A binder to this site on an exosome protein from Caldiarchaeum subterraneum has to cover hydrophobic side chains on exposed strands and an adjoining loop while accommodating the basic and acidic groups around them. The binder here is an antibody Fv, numbered sequentially along each chain. All structures and outcomes are computed, and none has been tested in the laboratory.

Target sequence: MLKLVKLTCRTHVYSTENIEKVKKAVKNILGENILPSSKTSLTGHFGDNITVLEYVGENPDQVGEIFKRVVARVGMSVVGVEERGGGGGKLHIRLDKQKAYLGEVAAEDIDPIKLEFTYVGDWREALKWQSIT

Starting design: VH: DVQLQESGPSLVKPSQTLSLTCSVTGDRIKDEIWSWIRKFPGNRLEYMGYVLNSRHFFYNPSLKSRISITRDTSKNQYYLDLNSVTTEDTATYYCANLGLGYWGQGTLVTVSA VL: DIVLTQSPATLSVTPGNSVSLSCRASQSIRDHLHWYQQKSHESPRLLIKFTSQSLSGIPSRFSGSGSGTDFTLSINSVETEDFGMYFCQQSRDTPFTFGGGTKLEIK

Computed backbone of the complex, before any changes:
């Protein structure tokens, strides 16, 4: 039986971006009840800043709802599966940061909002949640 | 699980370039910050730098521009080059993603004639 | 560079007792302080990030506290598997820096 038990969401804010808009993009994916857990700023070689935003969800009901909603929009074909022995693992999804700001959930590899779900059980049960159209 | 593995020579002669590879499995290296750290004899840890991409990286000034950190996303690897090494560069070298807490096993590199 | 000073350098403890390890920063690093454990011939293991945030798989007997310049790692009821080196690390400014370590050993 598949159960999502933890979510870590990470994304970058480049010096040319508005951090409040990036936070809004994440909020559109995660909902209002998962708050930033950390913010790390790095100064690069050319003096530019990169901010790493991290959000952590540990309520399985909330985490499960987020996962189901995302998979319904992007499908399981874009989900990276990291299985470990003992009936669990991690599921990785990369989402379009710009489209998330506009309210759309779409897969994207470049400058993504990265979602990592910790699960127990059989990840293949998630196939039932993707949209059948 | 994400796993990091350092590879490269265990012995390098002074004045040569030390070149190491970090192979990453279980996740893609694209759009993450990847670091090199070294541990000297006597348990002193030094942060060497990071790479995100060609425009966003950092090298510790203590290395006096001897360092280059690069990546190859098609191989899911990133690299350390340390030029003009001396015996003071003898250390255990680690690749890591510090924000996520992933570390390689470490590789001891000895610089001696 | 931000200097992290760890004390004591060595801490001897009987299993079952509790201990506290100190890390002091040369300037404010807000909550950007992380704790690592390193046992012989192993890589560092992240125990606590951002002063007090626990990681999955880390025993609950490990906890962190502090802010600004003064930080503490607490180990409640030390177990034999806890002996080894402990390092703090700051991520407030580049270059990131590490403390000199505290060796936790059996009394």
């Amino acid at each position: 039986m598949l159960k999502l038990v933890k979510l870590t969401c990470r994304t970058h804010v480049y010096s040319t971006e508005n951090i409040e808009k990036v936070k809004k993009a994440v909020k559109n994916i995660l909902g209002e009840n998962i708050l930033p857990s950390s913010k790390t700023s790095l100064t690069g070689h050319f003096g530019d800043n990169i901010t790493v935003l991290e959000y952590v969800g540990e309520n399985p009901d909330q985490v499960g709802e987020i996962f189901k909603r995302v998979v319904a929009r992007v499908g399981m074909s874009v989900v990276g599966v990291e299985e470990r022995g003992g009936g669990g693992g991690k599921l990785h999804i990369r989402l379009d940061k710009q489209k998330a700001y506009l309210g759309e959930v779409a897969a994207e590899d470049i400058d993504p909002i990265k979602l990592e779900f910790t699960y127990v059980g059989d990840w293949r049960e998630a196939l039932k949640w993707q949209s059948i159209t | 699980d994400v796993q990091l593995q350092e590879s490269g020579p265990s012995l390098v002669k002074p004045s040569q370039t030390l070149s190491l590879t970090c192979s990453v499995t279980g996740d893609r290296i694209k759009d993450e910050i990847w670091s090199w750290i070294r541990k000297f004899p006597g348990n002193r840890l030094e942060y060497m730098g990071y790479v995100l991409n060609s425009r966003h990286f950092f090298y510790n000034p203590s290395l006096k521009s001897r360092i280059s950190i690069t990546r190859d996303t098609s191989k899911n690897q990133y690299y350390l080059d340390l030029n003009s090494v001396t015996t003071e560069d003898t250390a255990t070298y680690y690749c890591a993603n510090l924000g996520l807490g992933y570390w390689g096993q470490g590789t001891l590199v000895t610089v001696s004639a | 560079d931000i200097v992290l000073t760890q004390s004591p350098a060595t801490l001897s403890v009987t299993p079952g007792n509790s201990v506290s390890l100190s890390c002091r920063a040369s300037q404010s690093i807000r909550d950007h302080l992380h704790w690592y454990q390193q046992k012989s011939h192993e890589s560092p293991r992240l125990l606590i990030k951002f002063t007090s945030q626990s990681l999955s798989g880390i025993p609950s007997r490990f906890s962190g506290s502090g802010s600004g310049t003064d930080f503490t790692l607490s180990i409640n009821s030390v177990e034999t598997e806890d002996f080894g080196m402990y390092f703090c690390q700051q991520s407030r400014d580049t270059p990131f820096t590490f403390g000199g370590g505290t060796k936790l050993e059996i009394k």

The starting design is the first baseline. The first mutant has leucine in place of heavy-chain Phe57, phenylalanine in place of heavy-chain Tyr102 and leucine in place of light-chain Phe50, and the modelled interface deteriorates sharply. In the baseline, Phe57 packs against target His45 and Phe46, Phe50 lies against target Ser38, and Tyr102 is peripheral. Losing flat aromatic surfaces may be costly, but the mutant has no reliable placement to inspect.

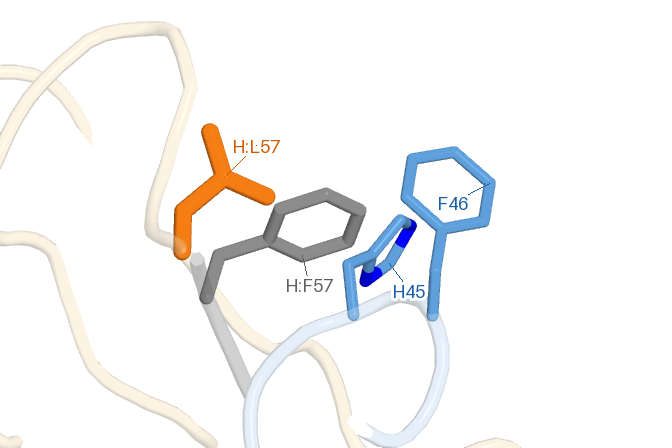
Leucine in place of heavy-chain Phe57 beside target His45 and Phe46, with old side chains gray, new ones orange and target residues blue. These views use one predicted model apiece and draw its polar contacts as dashes; only those that persist from model to model count as bonds in the text.

Arginine in place of heavy-chain Lys30, aspartate in place of heavy-chain Glu32 and leucine in place of heavy-chain Phe57 are together predicted to be very harmful. Lys30 makes a backbone hydrogen bond with target Arg94, and Glu32 forms salt bridges with target Arg10 and Lys114, which a shorter aspartate might not reach. Leu57 recurs, but with no dependable model the cause stays open.

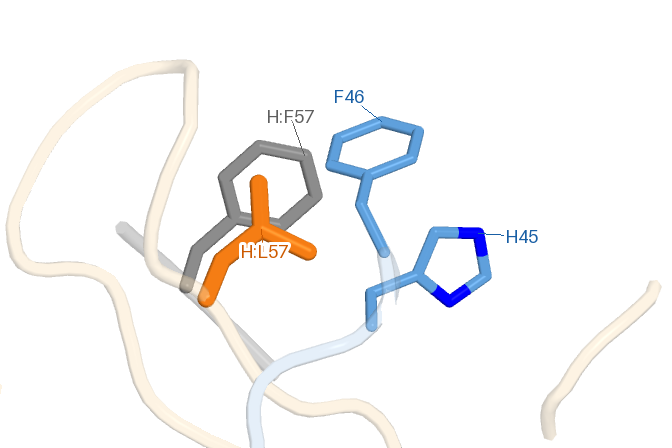
Leucine in place of heavy-chain Phe57 near target His45 and Phe46.

With lysine in place of heavy-chain Asp27, phenylalanine in place of heavy-chain His56 and proline in place of light-chain Ser91, the modelled interface deteriorates. His56 rests on target Tyr14 and Ile50 and hydrogen-bonds to target Asp48, a bond phenylalanine cannot make. Lys27 would bring positive charge near target Arg94 and Lys114, while Ser91 only grazes the target. The mutant's position is too uncertain to test these explanations.

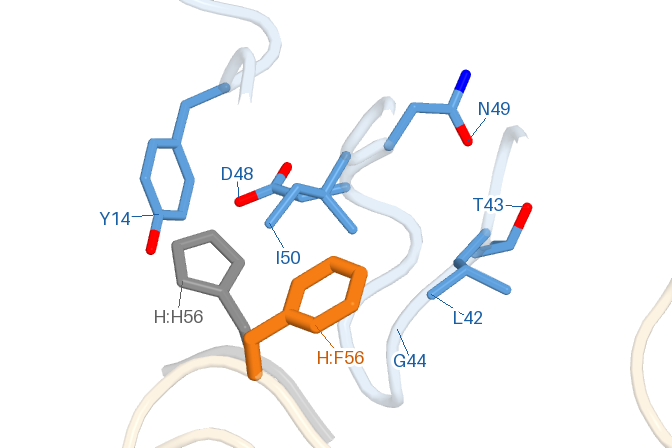
Phenylalanine in place of heavy-chain His56, with target residues including Tyr14, Asp48 and Ile50.

Aspartate in place of heavy-chain Arg28, lysine in place of heavy-chain Gly99 and lysine in place of light-chain Gln53 are jointly predicted to be harmful. Arg28 pairs with target Asp109, which aspartate would repel, and Gln53 hydrogen-bonds to the backbone of target Ser37. Lys99 would add bulk and charge near target Arg10. No trustworthy arrangement emerges to distinguish these possibilities.

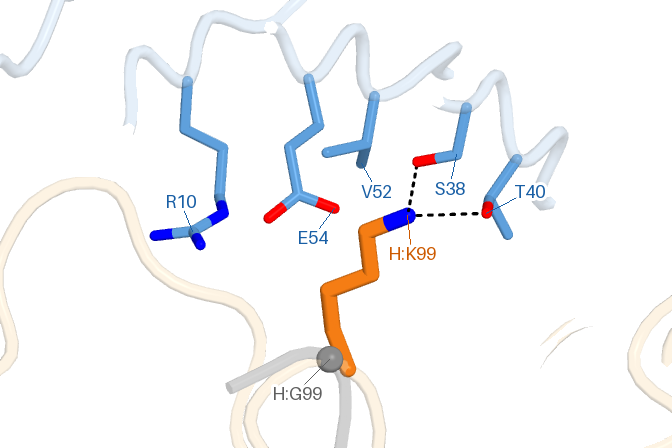
Lysine in place of heavy-chain Gly99, with target residues including Arg10 and Glu54.

Asparagine in place of light-chain Arg30 improves the modelled interface and enters the baseline. Neither side chain touches the target consistently, and some heavy-chain contacts are lost, so the contacts do not explain the gain.

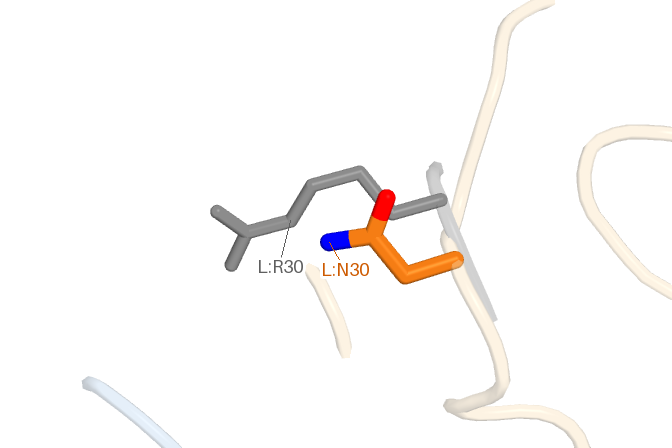
Asparagine in place of light-chain Arg30, with no target residue near enough to draw.

Tryptophan in place of light-chain Phe50 is predicted to be harmful. The larger ring keeps the contact with target Ser38 and reaches target Lys39, but light-chain His32 loses its hydrogen bond to the Lys39 backbone, and heavy-chain Asp27 its salt bridge with target Arg94. The extra bulk may shift the fit.

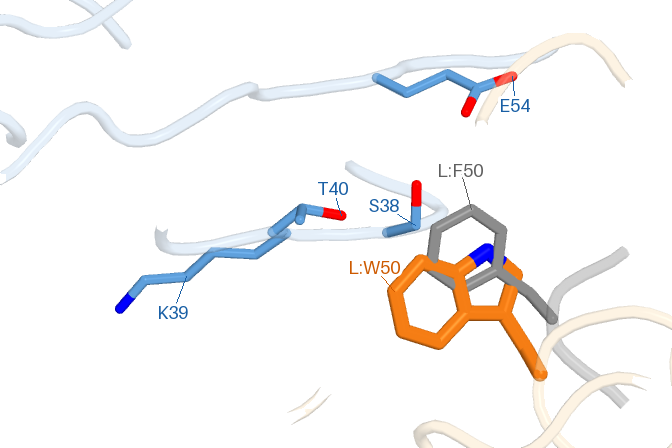
Tryptophan in place of light-chain Phe50, with target residues including Ser38 and Lys39.

The modelled interface deteriorates greatly with methionine in place of heavy-chain His56, histidine in place of light-chain Ser91 and tyrosine in place of light-chain Thr94. Methionine would forfeit the hydrogen bond to target Asp48, and rings replace small residues that skim target Thr40, Leu42 and Thr43. Crowding is plausible, though the mutant cannot be placed reliably.

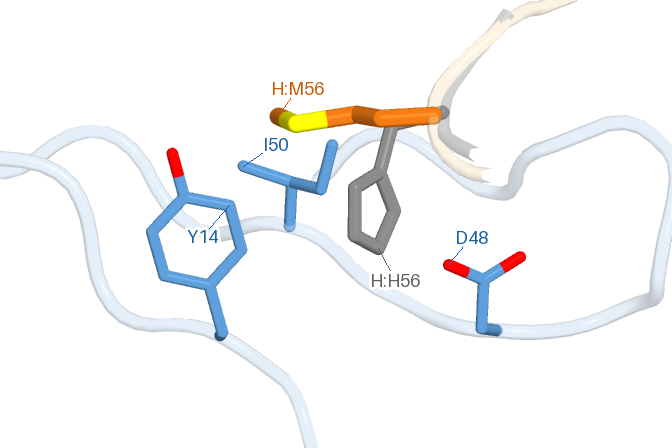
Methionine in place of heavy-chain His56, laid onto the earlier design's pose beside target Tyr14, Asp48 and Ile50.

On the heavy chain, arginine in place of Lys30, aspartate in place of Asn53 and arginine in place of Ser54 are predicted to be helpful, and all join the baseline. Like their predecessors, they touch the target lightly or not at all. Nearby, heavy-chain Arg55 gains a salt bridge with target Asp48 as His56 loses its hydrogen bond there, and heavy-chain Tyr50 reaches target Ile50. The benefit may be indirect and cannot be assigned to one substitution.

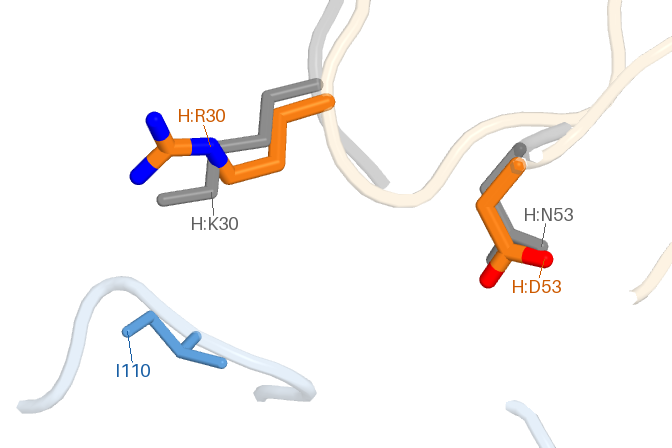
Arginine in place of heavy-chain Lys30 and aspartate in place of heavy-chain Asn53, with target Ile110.

With leucine in place of heavy-chain Asp31, tryptophan in place of heavy-chain Tyr50 and aspartate in place of heavy-chain Leu100, the modelled interface deteriorates. Asp100 trades packing against target Arg10 for salt bridges with Arg10 and Lys114, but approaches acidic target Glu116. Leu31 gains packing yet drops a hydrogen bond to the target Asp111 backbone. Trp50 extends to target Gly44, while heavy-chain Ile33 leaves target Leu42. These costs may outweigh the new contacts.

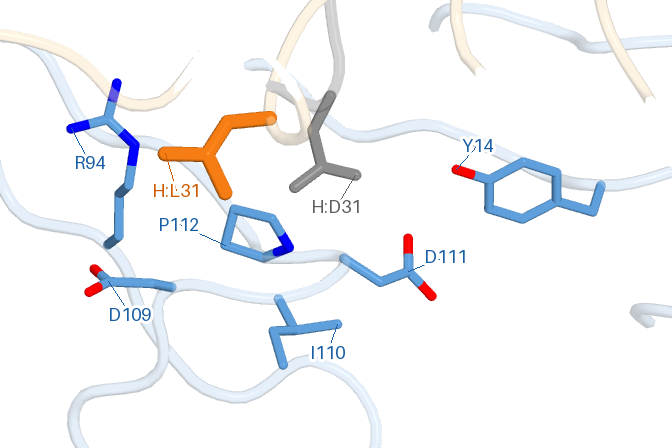
Leucine in place of heavy-chain Asp31, with target residues including Arg94, Asp111 and Pro112.

A heavy chain carrying leucine in place of Arg30, valine in place of Ile33 and asparagine in place of His56 is predicted to be very harmful. Leu30 gains contacts with target Arg94, Asp109 and Ile110, but Val33 no longer reaches target His12, and Asn56 loses target Tyr14. The smaller side chains may leave the strands poorly covered.

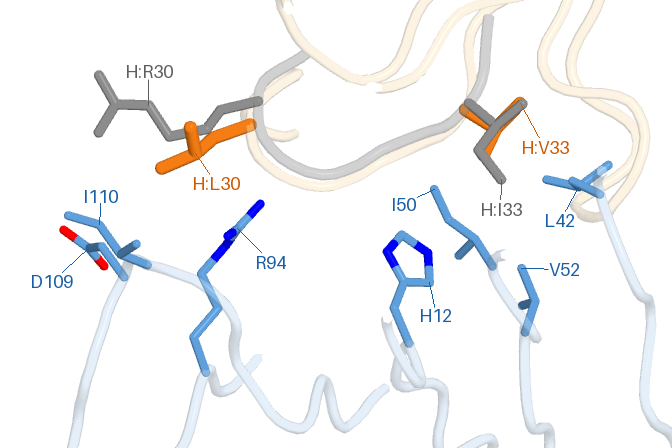
Leucine in place of heavy-chain Arg30 and valine in place of heavy-chain Ile33, with target residues including His12, Leu42 and Ile110.

Serine in place of heavy-chain Asp31, lysine in place of heavy-chain Leu100 and asparagine in place of light-chain Phe96 make the modelled interface deteriorate severely. Asp31 bonds to the target Asp111 backbone, Leu100 packs against target Arg10, and Phe96 covers target Leu42. Repulsion between Lys100 and Arg10, or exposure of Leu42, could contribute, but no credible complex is obtained.

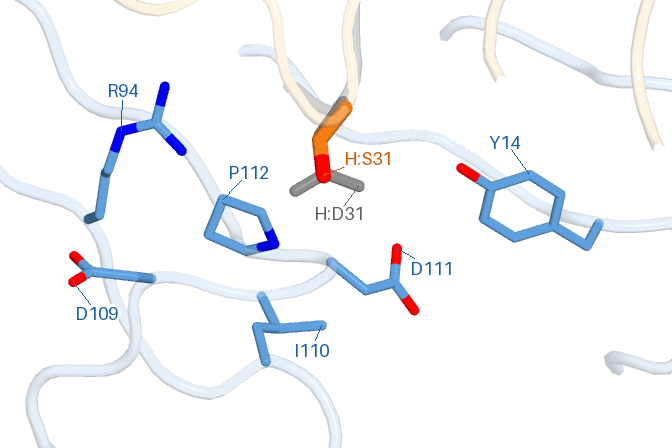
Serine in place of heavy-chain Asp31, laid onto the earlier design's pose near target Arg94, Asp111 and Pro112.

Methionine in place of light-chain Leu55 is predicted to be harmless, leaving the result about the same, and is not retained. Neither hydrophobic residue has a persistent target contact.

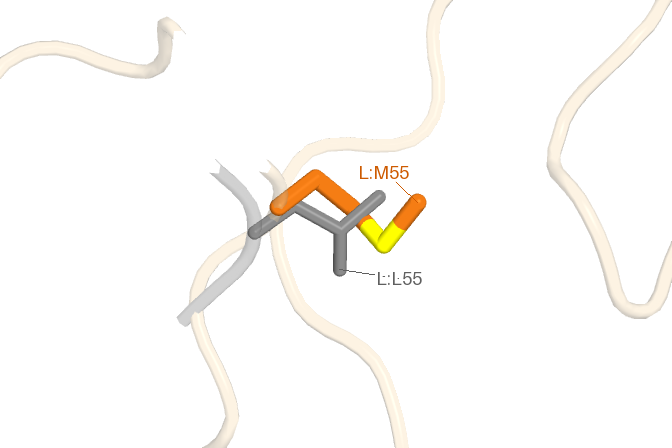
Methionine in place of light-chain Leu55, with no target residue within drawing range.

Phenylalanine in place of heavy-chain Arg55 is predicted to be harmful. Arginine both packs against target Phe46 and pairs with target Asp48, whereas phenylalanine merely brushes Phe46. This edge of the site appears to suit a long, positively charged side chain.

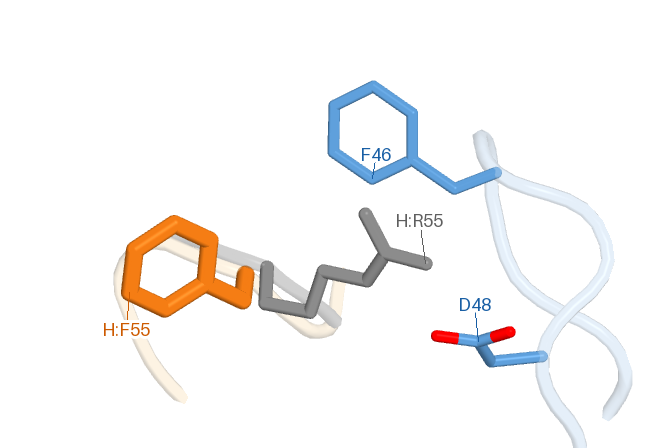
Phenylalanine in place of heavy-chain Arg55 beside target Phe46 and Asp48.

With valine in place of heavy-chain Ile29, valine in place of heavy-chain Leu98 and asparagine in place of light-chain His32, the modelled interface improves, and all three pass into the baseline. Val98 packs against target Leu42, which Leu98 does not, while position 29 stays out of contact. Asn32 gives up the hydrogen bond to the target Lys39 backbone. Heavy-chain Asp1 and Asp27 gain salt bridges with target Lys90 and Lys114, respectively, although some packing on target Ile50 is lost. The gain may reflect a collective resettling.

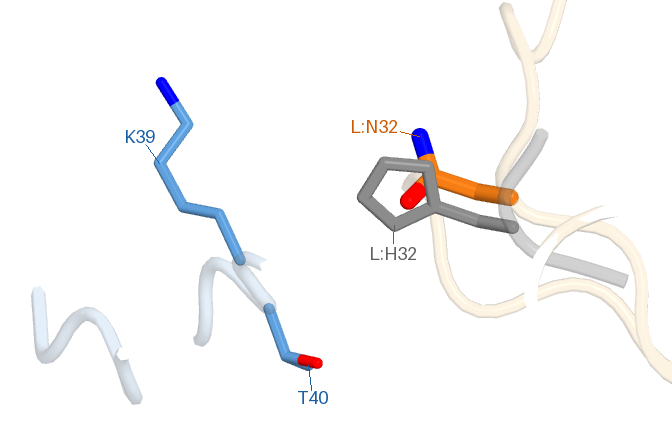
Asparagine in place of light-chain His32 near target Lys39 and Thr40.

Aspartate in place of heavy-chain Tyr50, histidine in place of light-chain Arg92 and valine in place of light-chain Thr94 are predicted to be highly harmful. Tyr50 packs against target Leu42, a poor neighbour for a carboxylate, and valine lacks the hydroxyl of Thr94, which bonds to the target Thr43 backbone. Arg92 only skirts target Ser41. Without a dependable placement, the causes remain conjectural.

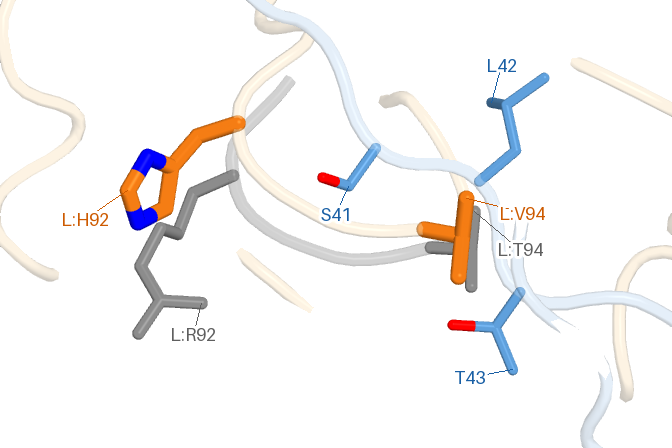
Valine in place of light-chain Thr94 and histidine in place of light-chain Arg92, with target Ser41, Leu42 and Thr43.

The modelled interface deteriorates markedly with threonine in place of heavy-chain Leu52, tryptophan in place of heavy-chain Phe57 and glutamine in place of light-chain Lys49. Trp57 preserves the packing on target His45 and Phe46 and the backbone hydrogen bond to His45. However, Thr52 loses target Tyr14, Gln49 loses the salt bridge to target Glu54, and heavy-chain Arg55 parts from target Asp48. These losses offer a likely explanation.

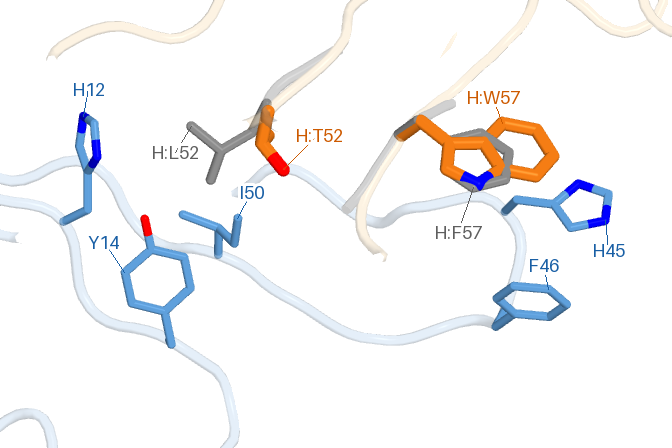
Tryptophan in place of heavy-chain Phe57 and threonine in place of heavy-chain Leu52, with target residues including Tyr14, His45 and Phe46.

Phenylalanine in place of heavy-chain Ile33 is predicted to be harmful. The ring keeps isoleucine's contacts with target His12, Leu42 and Ile50 and adds target Val52, but heavy-chain Asp31 loses a salt bridge with target Arg94. The added bulk may displace the loop.

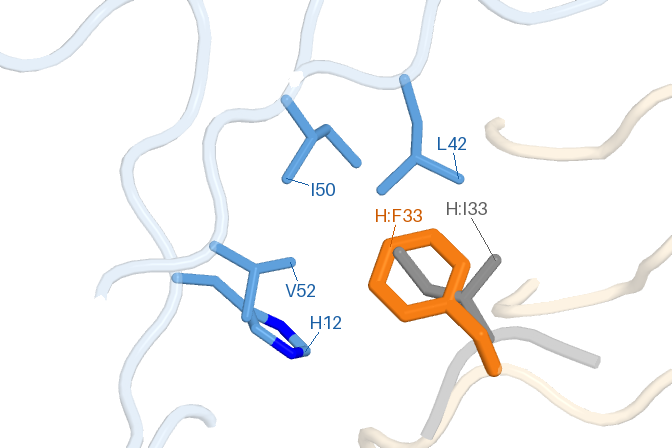
Phenylalanine in place of heavy-chain Ile33 among target His12, Leu42, Ile50 and Val52.

The best design carries heavy-chain Val29, Arg30, Asp53, Arg54 and Val98 with light-chain Asn30 and Asn32. It is predicted to be far better than the start, with moderate confidence in its interface.

Final design: VH: DVQLQESGPSLVKPSQTLSLTCSVTGDRVRDEIWSWIRKFPGNRLEYMGYVLDRRHFFYNPSLKSRISITRDTSKNQYYLDLNSVTTEDTATYYCANVGLGYWGQGTLVTVSA VL: DIVLTQSPATLSVTPGNSVSLSCRASQSINDNLHWYQQKSHESPRLLIKFTSQSLSGIPSRFSGSGSGTDFTLSINSVETEDFGMYFCQQSRDTPFTFGGGTKLEIK

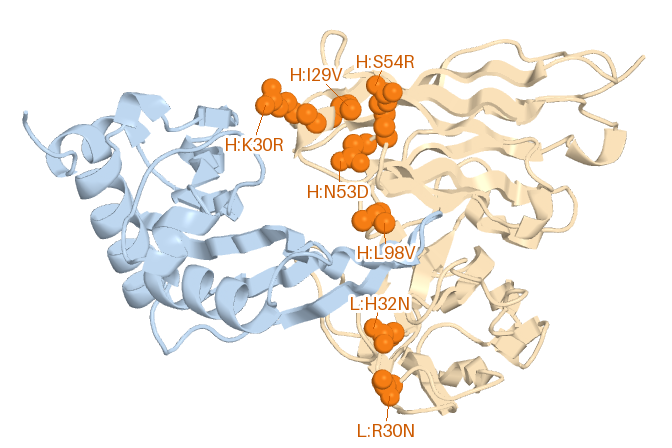
The final complex, with the target pale blue, the binder pale orange and side chains that differ from the start as orange spheres.

The predictions favor hydrophobic cover of target Leu42 by heavy-chain Ile33, Tyr50 and Val98 and light-chain Phe96. They also favor heavy-chain Leu52 and His56 against target Tyr14, and an aromatic ring at heavy-chain position 57 against target His45 and Phe46. Around this core, complementary charges are preferred: heavy-chain Asp27, Asp31 and Glu32 face target Arg10, Arg94 and Lys114, while heavy-chain Arg28, heavy-chain Arg55 and light-chain Lys49 meet target Asp109, Asp48 and Glu54, respectively. Most of these preferences are inferred from contacts and combined substitutions. Single substitutions argue most directly against phenylalanine at heavy-chain positions 33 and 55 and tryptophan at light-chain position 50. Overall, the predictions favor keeping the core and its charge pairs intact and adjusting the residues around them, while avoiding bulk that adds contact at the expense of polar bonds.